The binder covers a mixed surface of Cas2, a CRISPR-associated endoribonuclease from Vibrio breoganii: a helical face with polar and charged side chains, and beside it a set of largely hydrophobic strands and their loops. The binder is an antibody Fv, numbered sequentially along each chain. All structures and binding effects described here are computed, and none has been measured.

Target sequence: MIGILCYDICDAKRLQKMHRLACGYGVPMQYSVFLIQLSQAQLTQLAKDIENTIDNKEDNVKIYPIKHIPKEYLSDIGVTVTTDGLILT

Starting antibody: VH: QVQLQESGPGLVAPSQSLSITCTVSGFSLGPEIDNWVRQPPGKGLEWLGMILGGGITAYNSALKSRLSISKDNSKSQVFLKMNSLHTDDTARYYCARTEGGGMKYWGQGTTVTVSS VL: DIVLTQSPASLSASVGETVTITCRASGNIDKDLAWYQQKQGKSPQLLVYYTDSLADGVPSRFSGSGSGTQYSLKINSLQPDDFGSYYCQHYSVISTFGGGTKLEIK

In silico complex, binder last:
């Protein structure tokens, strides 16, 4: 599954931990935004790792499949959709 | 353990195109993020671009008009194409796989000389 | 794009000394920085990723540190095998390398 991992973490220590965790699963695009391409097993493991890192009451983490993201928003974060696939800019 | 091996043309004339193949063997648990890096003789490393397992690419901004990275997952091969070669493109070309953000696995590199 | 300025460009030191190589980024890179060692005629080898995490098999006398725009690689108790070139790298959608530091025996 190809998608965008986005997060908004309220605590500075948890934010550093979340960023470090995300670097193990994807490519950083901009602060708190990562491009991921993961198998279902890797997604399940990522979800467990996120749960162990964040505060569910304060923090927000979203994973958006690429097909569910408007073309304009993809362009704003450096992703271009072409007939040949996706290009990161 | 992942192993990478580059195969390229050796000598290429100016204004022509360069094509290099990286053959990947072995298995890693992380995302498949494969990079191209070059090194001119006696100089530093220069990142050229990357490709993900699903075909998503990103390129060095200064070179992107001349670069194309593609892959064939059925053959476990990654391809670099560079158009409109100059003598300054003479370098050793590496493929490398990222794990955890750093490029953990490197091929031995292949030397490409651009000369008349 | 991020530009990495590596200092010094070359450095001479004796076995047993401690050296520090620096890498300055043109903007905040959020600790997304790796260090590589390259010996003459060989491929680069990953030493450190995410600023301060040692890659597998790397001796503990290597250490990375930094945040924001300022990063360092420290090598304690230099060994003969440590002489060669060192590169920092910022990894993102667009990756960049520093200009390198050549570490030579005094």
């Amino acid at each position: 599954m190809i998608g965008i991992l986005c997060y908004d973490i309220c605590d500075a220590k948890r934010l550093q931990k979340m960023h470090r965790l995300a670097c193990g699963y994807g490519v950083p695009m901009q602060y708190s935004v990562f491009l991921i391409q993961l198998s279902q097993a890797q997604l399940t493991q990522l979800a467990k790792d996120i749960e162990n890192t964040i505060d569910n009451k304060e923090d927000n983490v979203k994973i958006y499949p690429i097909k569910h993201i408007p073309k304009e928003y993809l362009s704003d974060i450096g992703v271009t959709v072409t007939t040949d696939g996706l290009i990161l800019t | 353990q992942v192993q990478l091996q580059e195969s390229g043309p050796g000598l290429v004339a100016p204004s022509q195109s360069l094509s290099i193949t990286c053959t990947v063997s072995g298995f890693s648990l992380g995302p498949e993020i494969d990079n191209w890096v070059r090194q001119p003789p006696g100089k530093g490393l220069e990142w050229l671009g990357m490709i993900l397992g699903g075909g998503i690419t990103a390129y060095n901004s200064a070179l992107k008009s001349r670069l194309s990275i593609s892959k064939d997952n059925s053959k476990s091969q990654v391809f670099l194409k560079m158009n409109s070669l100059h003598t300054d493109d003479t370098a050793r070309y590496y493929c490398a796989r990222t794990e955890g953000g750093g490029m953990k696995y490197w091929g031995q590199g292949t030397t490409v000389t651009v000369s008349s | 794009d991020i530009v990495l300025t590596q200092s010094p460009a070359s450095l001479s030191a004796s076995v047993g000394e401690t050296v520090t190589i620096t890498c300055r980024a043109s903007g905040n890179i959020d600790k997304d920085l790796a260090w590589y060692q390259q010996k003459q005629g060989k491929s680069p080898q990953l030493l450190v990723y995410y600023t301060d995490s040692l890659a597998d098999g790397v001796p503990s006398r290597f250490s990375g540190s930094g945040s924001g725009t300022q990063y360092s690689l420290k090598i304690n108790s230099l060994q003969p095998d440590d002489f060669g070139s060192y590169y920092c790298q910022h990894y993102s959608v667009i990756s960049t390398f520093g200009g390198g530091t050549k570490l030579e025996i005094k």

Each mutant is made from, and compared with, the parent sequence, meaning the best design up to that point.

What happens with threonine in place of heavy-chain Leu52, phenylalanine in place of light-chain Asp30 and isoleucine in place of light-chain Tyr91?

Prediction: Binding is weaker, and the parent sequence stays. In the parent, Leu52 in CDR-H2 rests against the target's Leu35, Asp30 in CDR-L1 against its Tyr31, and Tyr91 in CDR-L3 grazes its Cys23 and Pro28. The mutant cannot be placed reliably, so its contacts are unknown and no single mutation can be blamed.

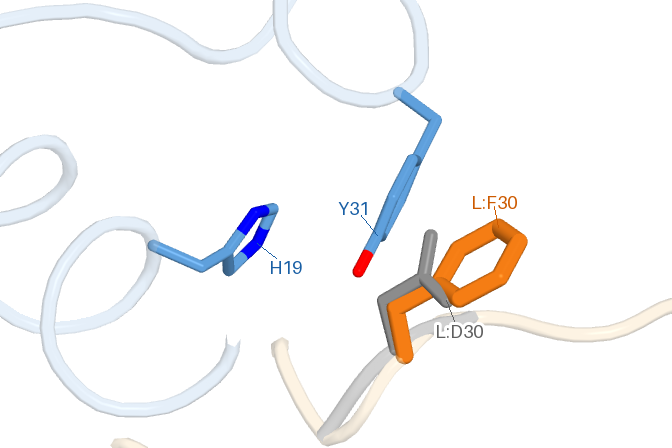
Phenylalanine in place of light-chain Asp30, overlaid on the parent's pose near the target's His19 and Tyr31, with the old side chain gray, the new one orange and target residues blue. Throughout, dashed lines are the polar contacts of just the one model drawn; some don't hold up in repeat predictions, and the text doesn't count them.

How does the antibody fare with valine in place of heavy-chain Gly53 and proline in place of heavy-chain Gly54?

Prediction: Binding is reduced, so the pair is dropped. Both CDR-H2 glycines hydrogen-bond through their backbones to the target's Gln37. Valine and proline restrict backbone shape, and proline lacks an amide hydrogen, so either might disturb those bonds, though the mutant's pose is too uncertain to tell.

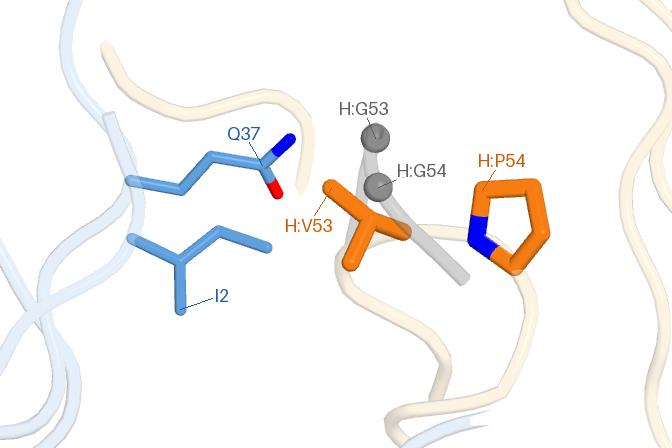
Valine and proline in place of heavy-chain Gly53 and Gly54, overlaid on the parent's pose near the target's Ile2 and Gln37.

What about glycine in place of heavy-chain Leu52, serine in place of light-chain Asp30 and aspartate in place of light-chain Tyr91?

Prediction: This is a large loss, and the parent sequence stands. Again no dependable pose emerges. Glycine removes the side chain that met the target's Leu35, and aspartate puts a charge near its nonpolar Cys23 and Pro28; either could contribute.

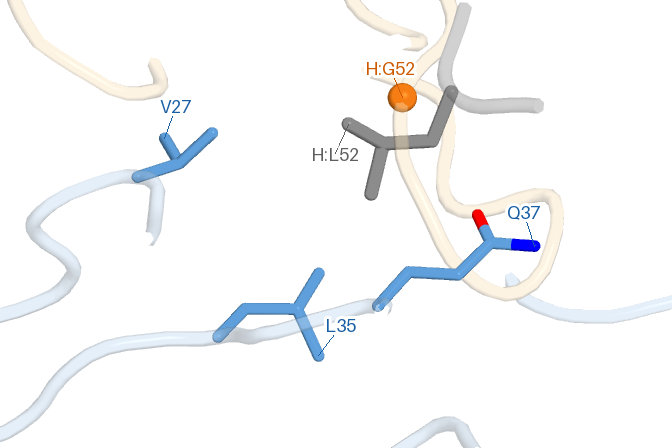
Glycine in place of heavy-chain Leu52, overlaid on the parent's pose near the target's Val27, Leu35 and Gln37.

Does glycine in place of heavy-chain Tyr59 make a difference?

Prediction: Binding is essentially unchanged, and the tyrosine stays. Neither residue keeps a consistent contact with the target from this CDR-H2 position, which probably explains why the whole ring can go.

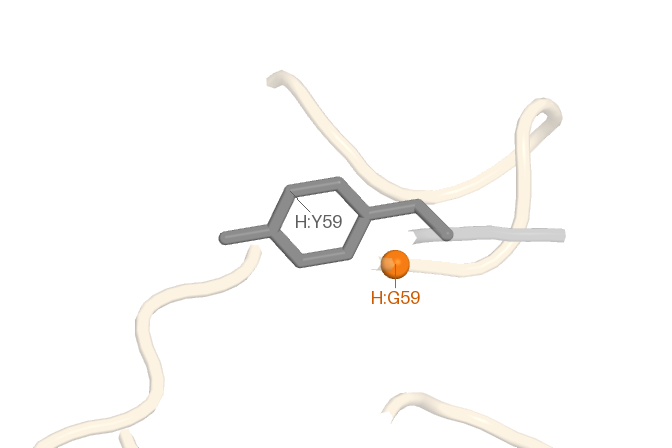
Glycine in place of heavy-chain Tyr59, with no target residue near enough to draw.

What is the effect of asparagine in place of heavy-chain Gly100?

Prediction: Binding is stronger, and this mutant becomes the parent sequence. Like the glycine, the asparagine in CDR-H3 only brushes the target's Cys23 and Gly24, so local contacts do not explain the gain.

The antibody does shift on the target. Heavy-chain Leu52 now meets the target's Gln37, and heavy-chain Thr57 hydrogen-bonds to the backbone of its Thr80. Heavy-chain Ile56 and Ala58 and light-chain Val93 lose their packing against the target's Leu88.

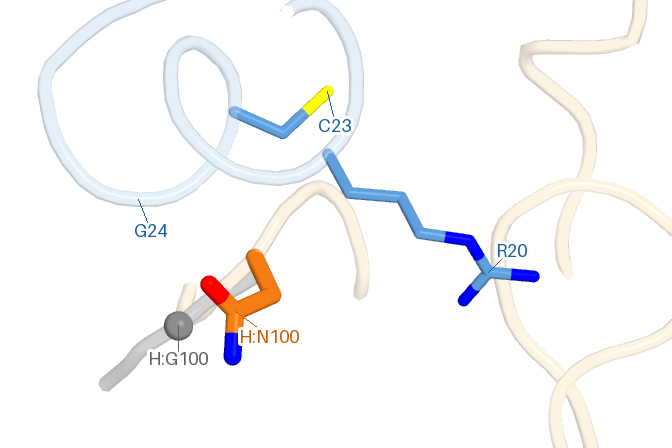
Asparagine in place of heavy-chain Gly100, with the target's Arg20, Cys23 and Gly24.

What comes of valine in place of heavy-chain Gly55, proline in place of light-chain Asp30 and tyrosine in place of light-chain Asp32?

Prediction: Binding is improved, and all three are carried forward. Tyr32 in CDR-L1 keeps the aspartate's hydrogen bond to the target's His19 and its contact with Pro28, while also reaching Cys23 and Phe34. An aromatic ring plausibly suits that nonpolar patch better than a carboxylate, although the three effects cannot be separated.

Pro30 still lies against the target's Tyr31, and Val55 keeps a backbone pairing with its Thr82. Elsewhere, light-chain Tyr50 gains a hydrogen bond to the target's Gln16, and heavy-chain Thr57 loses one to Thr80.

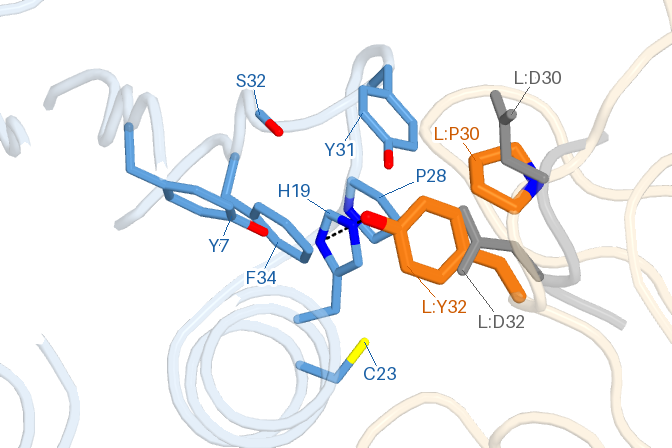
Tyrosine and proline in place of light-chain Asp32 and Asp30, with target residues including His19, Cys23, Pro28, Tyr31 and Phe34.

What follows from glycine in place of heavy-chain Val55 and phenylalanine in place of light-chain Tyr32?

Prediction: Binding is about the same, and the parent sequence is kept. Phenylalanine gives up the hydrogen bond to the target's His19 but still covers Cys23, Pro28 and Phe34. Glycine loses the backbone pairing with the target's Thr82. Unless the two mutations offset each other, neither the hydroxyl nor the valine is essential.

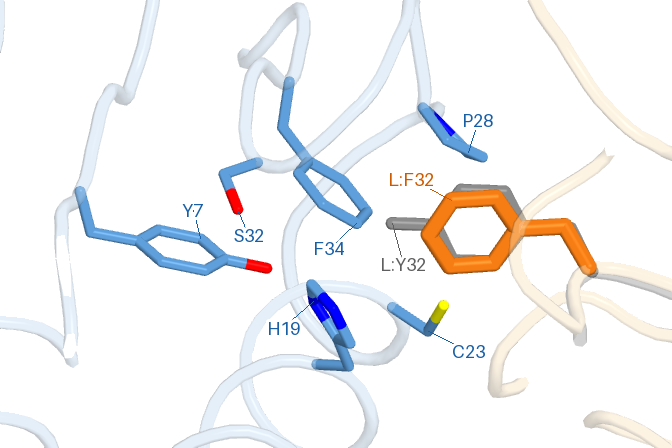
Phenylalanine in place of light-chain Tyr32, with target residues including His19, Cys23, Pro28 and Phe34.

How does binding respond to arginine in place of heavy-chain Gly30 and tyrosine in place of light-chain Pro30?

Prediction: The pair is helpful, and both join the parent sequence. The CDR-H1 glycine hardly reached the target's Gly24 and Gln42, whereas arginine lies along its Tyr25 and forms a salt bridge with Asp49. Neighbouring heavy-chain Pro31 adds contacts with the target's Leu38 and Gln42.

Light-chain Tyr30 meets the target's Tyr31, as proline did. The arginine supplies the more obvious new interactions, but neither mutation is isolated here.

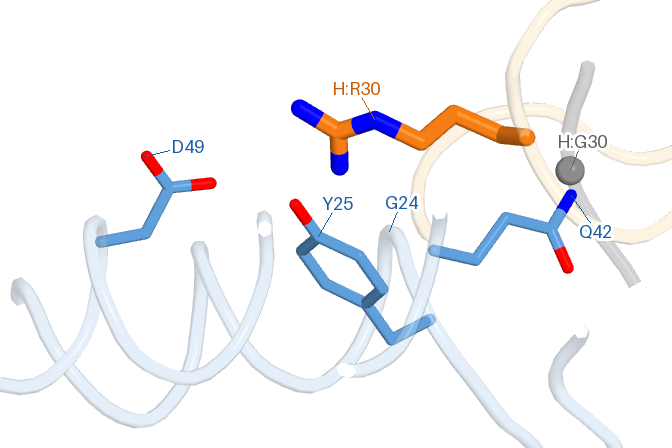
Arginine in place of heavy-chain Gly30, with the target's Gly24, Tyr25, Gln42 and Asp49.

What does glycine in place of heavy-chain Leu52 do on its own?

Prediction: Binding is much weaker, so leucine stays. Leucine presses against the target's Gln37, which glycine scarcely reaches. Lost packing, and perhaps a looser CDR-H2, would account for this. It may also explain part of the losses in both earlier mutants that replaced this leucine.

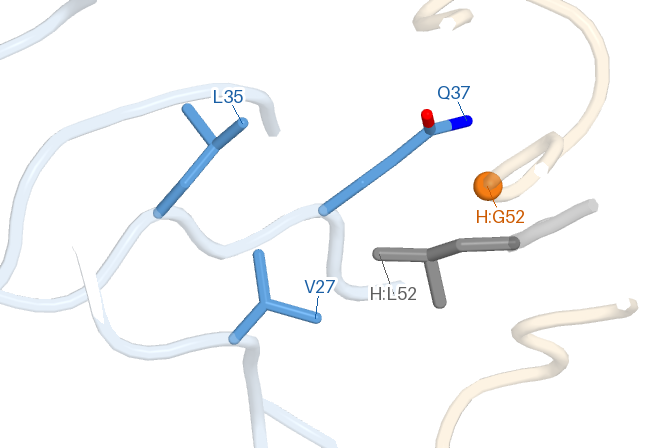
Glycine in place of heavy-chain Leu52, with the target's Val27, Leu35 and Gln37.

What results from proline in place of heavy-chain Ile33 and leucine in place of heavy-chain Ile56?

Prediction: Binding is sharply reduced, and neither is kept. Proline preserves the CDR-H1 contact with the target's Val27. Ile56 in CDR-H2 nestles among the target's Ile2, Leu35, Gln37, Leu86 and Leu88; leucine retains Ile2 and Leu35 but trades the rest for Val81.

Heavy-chain Val55 and Thr57, by now paired with the backbone of the target's Leu86, switch to Thr82 and Thr80, and heavy-chain Pro31 leaves the target's Tyr25. Isoleucine's branching may fit this cluster better, but the proline could equally be distorting its own loop.

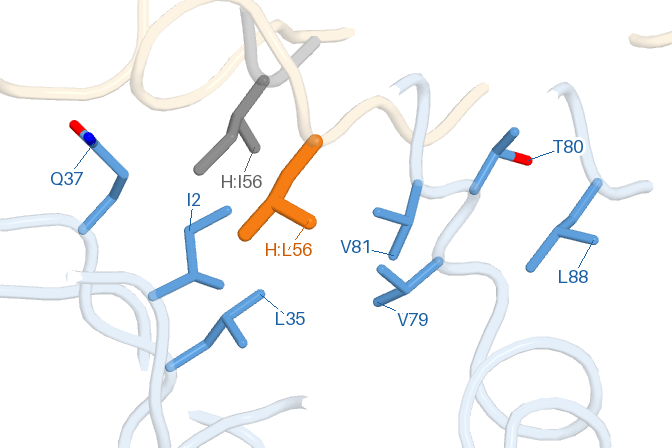
Leucine in place of heavy-chain Ile56, with target residues including Ile2, Leu35, Gln37, Val81 and Leu88.

Does phenylalanine in place of light-chain Tyr30 change anything?

Prediction: The mutation is harmless but brings no gain, so tyrosine remains. Either ring sits against the target's Tyr31, suggesting that the hydroxyl adds little. It also hints that this phenylalanine was not what hurt the first mutant, although the parent differed then.

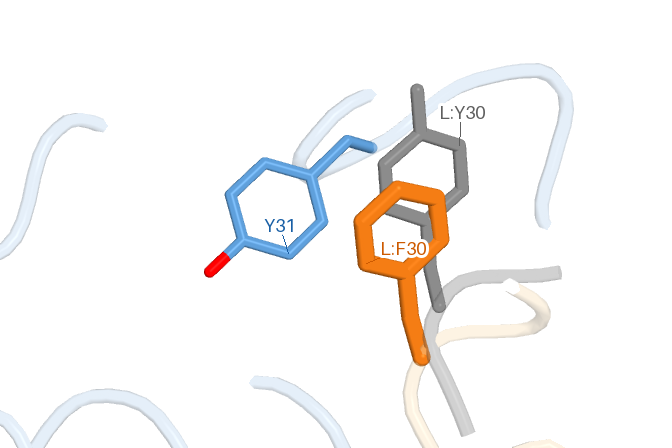
Phenylalanine in place of light-chain Tyr30, with the target's Tyr31.

What happens with leucine in place of heavy-chain Gly53?

Prediction: This is very harmful, and glycine is retained. The backbone hydrogen bond to the target's Gln37 gives way to side-chain packing, and heavy-chain Pro31 loses touch with the target's Gln42. Together with the earlier mutant carrying valine here, this suggests that the loop needs glycine's small size or backbone freedom.

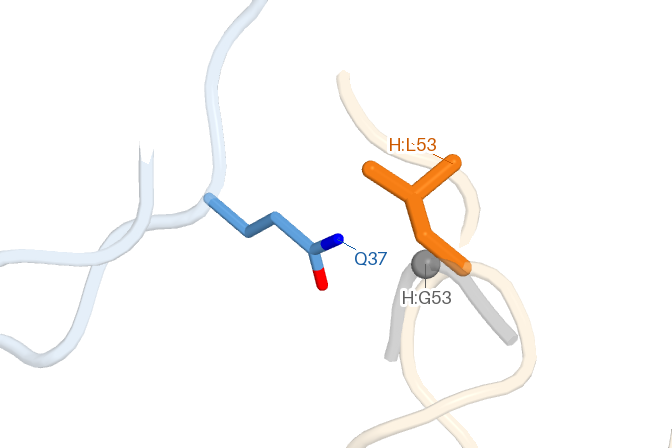
Leucine in place of heavy-chain Gly53, with the target's Gln37.

What is the outcome of aspartate in place of light-chain Ser53?

Prediction: This is a gain, and the mutant becomes the parent sequence. The CDR-L2 serine hydrogen-bonds to the target's Arg20; aspartate lies against that arginine and forms a salt bridge. With light-chain Asp52 alongside, two carboxylates now face the positive charge, a likely source of the improvement.

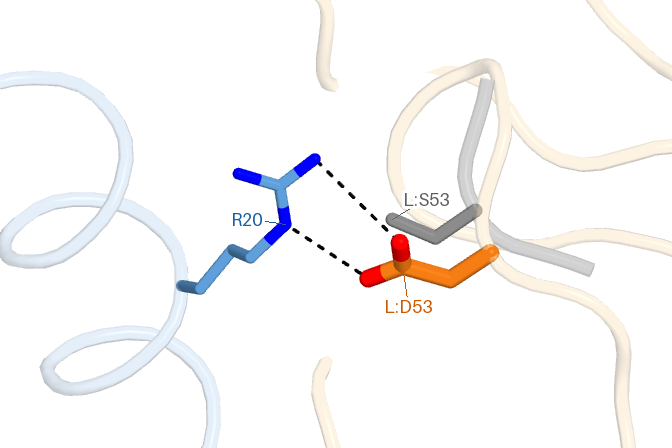
Aspartate in place of light-chain Ser53, with the target's Arg20.

How does threonine in place of light-chain Tyr32 perform?

Prediction: Binding is weaker, so tyrosine stays. Threonine only skims the target's His19, Cys23 and Pro28, losing the hydrogen bond and the reach to Phe34. Heavy-chain contacts rearrange too, with Arg30 leaving the target's Tyr25 and Val55 switching from its Leu86 to Thr82. Since phenylalanine was tolerated without the hydrogen bond, the missing ring is the likelier cause.

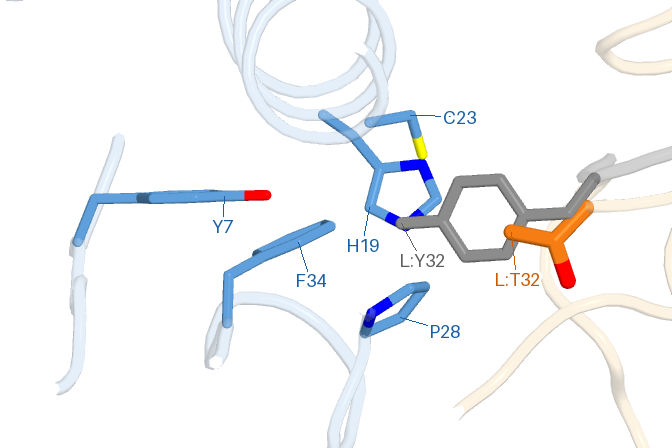
Threonine in place of light-chain Tyr32, with the target's Tyr7, His19, Cys23, Pro28 and Phe34.

Does phenylalanine in place of heavy-chain Tyr59 matter?

Prediction: Binding is virtually unchanged, and the parent sequence is kept. The tyrosine now touches the target's Ile87, while phenylalanine makes no lasting contact. That contact seems to be worth little, consistent with the earlier tolerance of glycine.

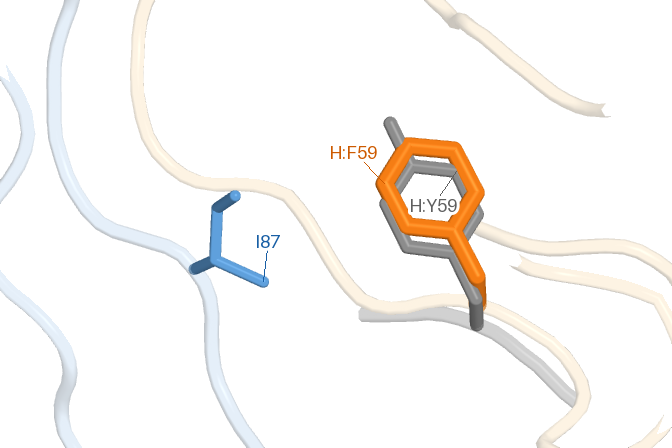
Phenylalanine in place of heavy-chain Tyr59, with the target's Ile87.

What about tyrosine in place of heavy-chain Asn100 and lysine in place of light-chain Tyr50?

Prediction: Binding is far weaker, and both are discarded. Tyr100 lies against the target's Arg20, Cys23 and Gly24, making more contact than asparagine did. Lys50 in CDR-L2 still touches the target's His19, but loses the hydrogen bond to Gln16 and the packing against Arg20. Heavy-chain Val55 and Ile56 also let go of the target's Leu86.

Lysine may be repelled by the target's Arg20, or the bulky Tyr100 may displace the antibody; this mutant cannot distinguish the two.

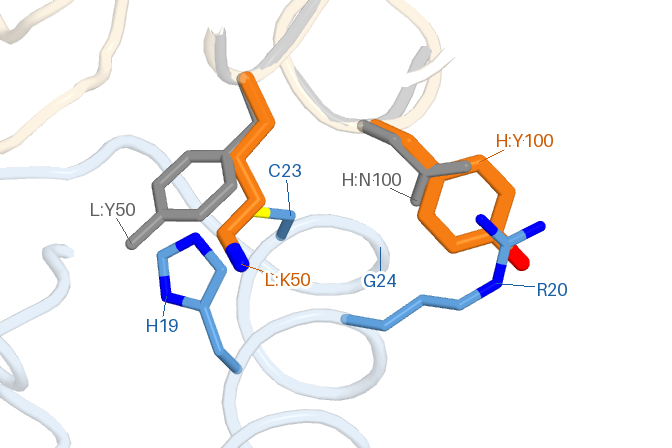
Lysine in place of light-chain Tyr50 and tyrosine in place of heavy-chain Asn100, with the parent overlaid on the new pose near the target's His19, Arg20, Cys23 and Gly24.

The best design overall carries heavy-chain Arg30, Val55 and Asn100 with light-chain Tyr30, Tyr32 and Asp53. Its predicted binding is much stronger than that of the starting antibody, and its interface is modelled with confidence.

Final antibody: VH: QVQLQESGPGLVAPSQSLSITCTVSGFSLRPEIDNWVRQPPGKGLEWLGMILGGVITAYNSALKSRLSISKDNSKSQVFLKMNSLHTDDTARYYCARTENGGMKYWGQGTTVTVSS VL: DIVLTQSPASLSASVGETVTITCRASGNIYKYLAWYQQKQGKSPQLLVYYTDDLADGVPSRFSGSGSGTQYSLKINSLQPDDFGSYYCQHYSVISTFGGGTKLEIK

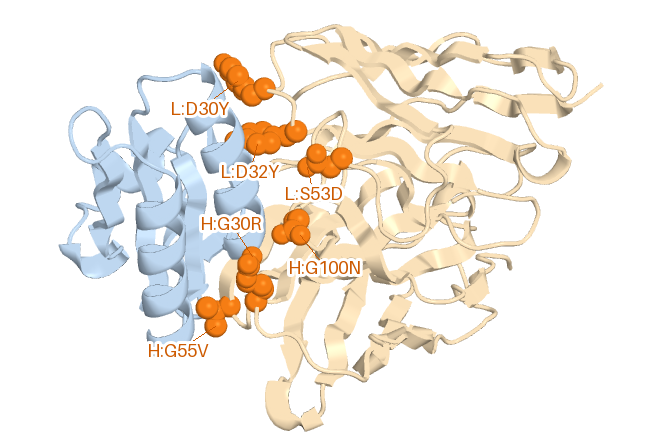
The whole final complex, with the target pale blue, the antibody pale orange and side chains that differ from the start as orange spheres.

On the target's helical face, the predictions favor acidic light-chain residues 52 and 53 opposite Arg20, and an aromatic ring at light-chain 32 over Cys23, Pro28 and Phe34. Light-chain Tyr50 spans the target's Gln16, His19 and Arg20, while either tyrosine or phenylalanine serves at light-chain 30 against its Tyr31. Asparagine is favored over glycine at heavy-chain 100, for unclear reasons. Heavy-chain Arg30, gained as part of a pair, rests on the target's Tyr25, though its salt bridge to Asp49 is absent from the final model.

On the strands, the predictions favor leucine at heavy-chain 52 and glycine at 53, near the target's Gln37. Heavy-chain Ile56 fills the hydrophobic cluster, flanked by backbone pairing with the target's Leu86 and Leu88, and heavy-chain 59 is forgiving.

The predictions argue against stripping the side chain from heavy-chain 52, adding bulk at heavy-chain 53 or shrinking light-chain 32. They also disfavor heavy-chain Pro33 with Leu56, and heavy-chain Tyr100 with light-chain Lys50, each tested only as a pair.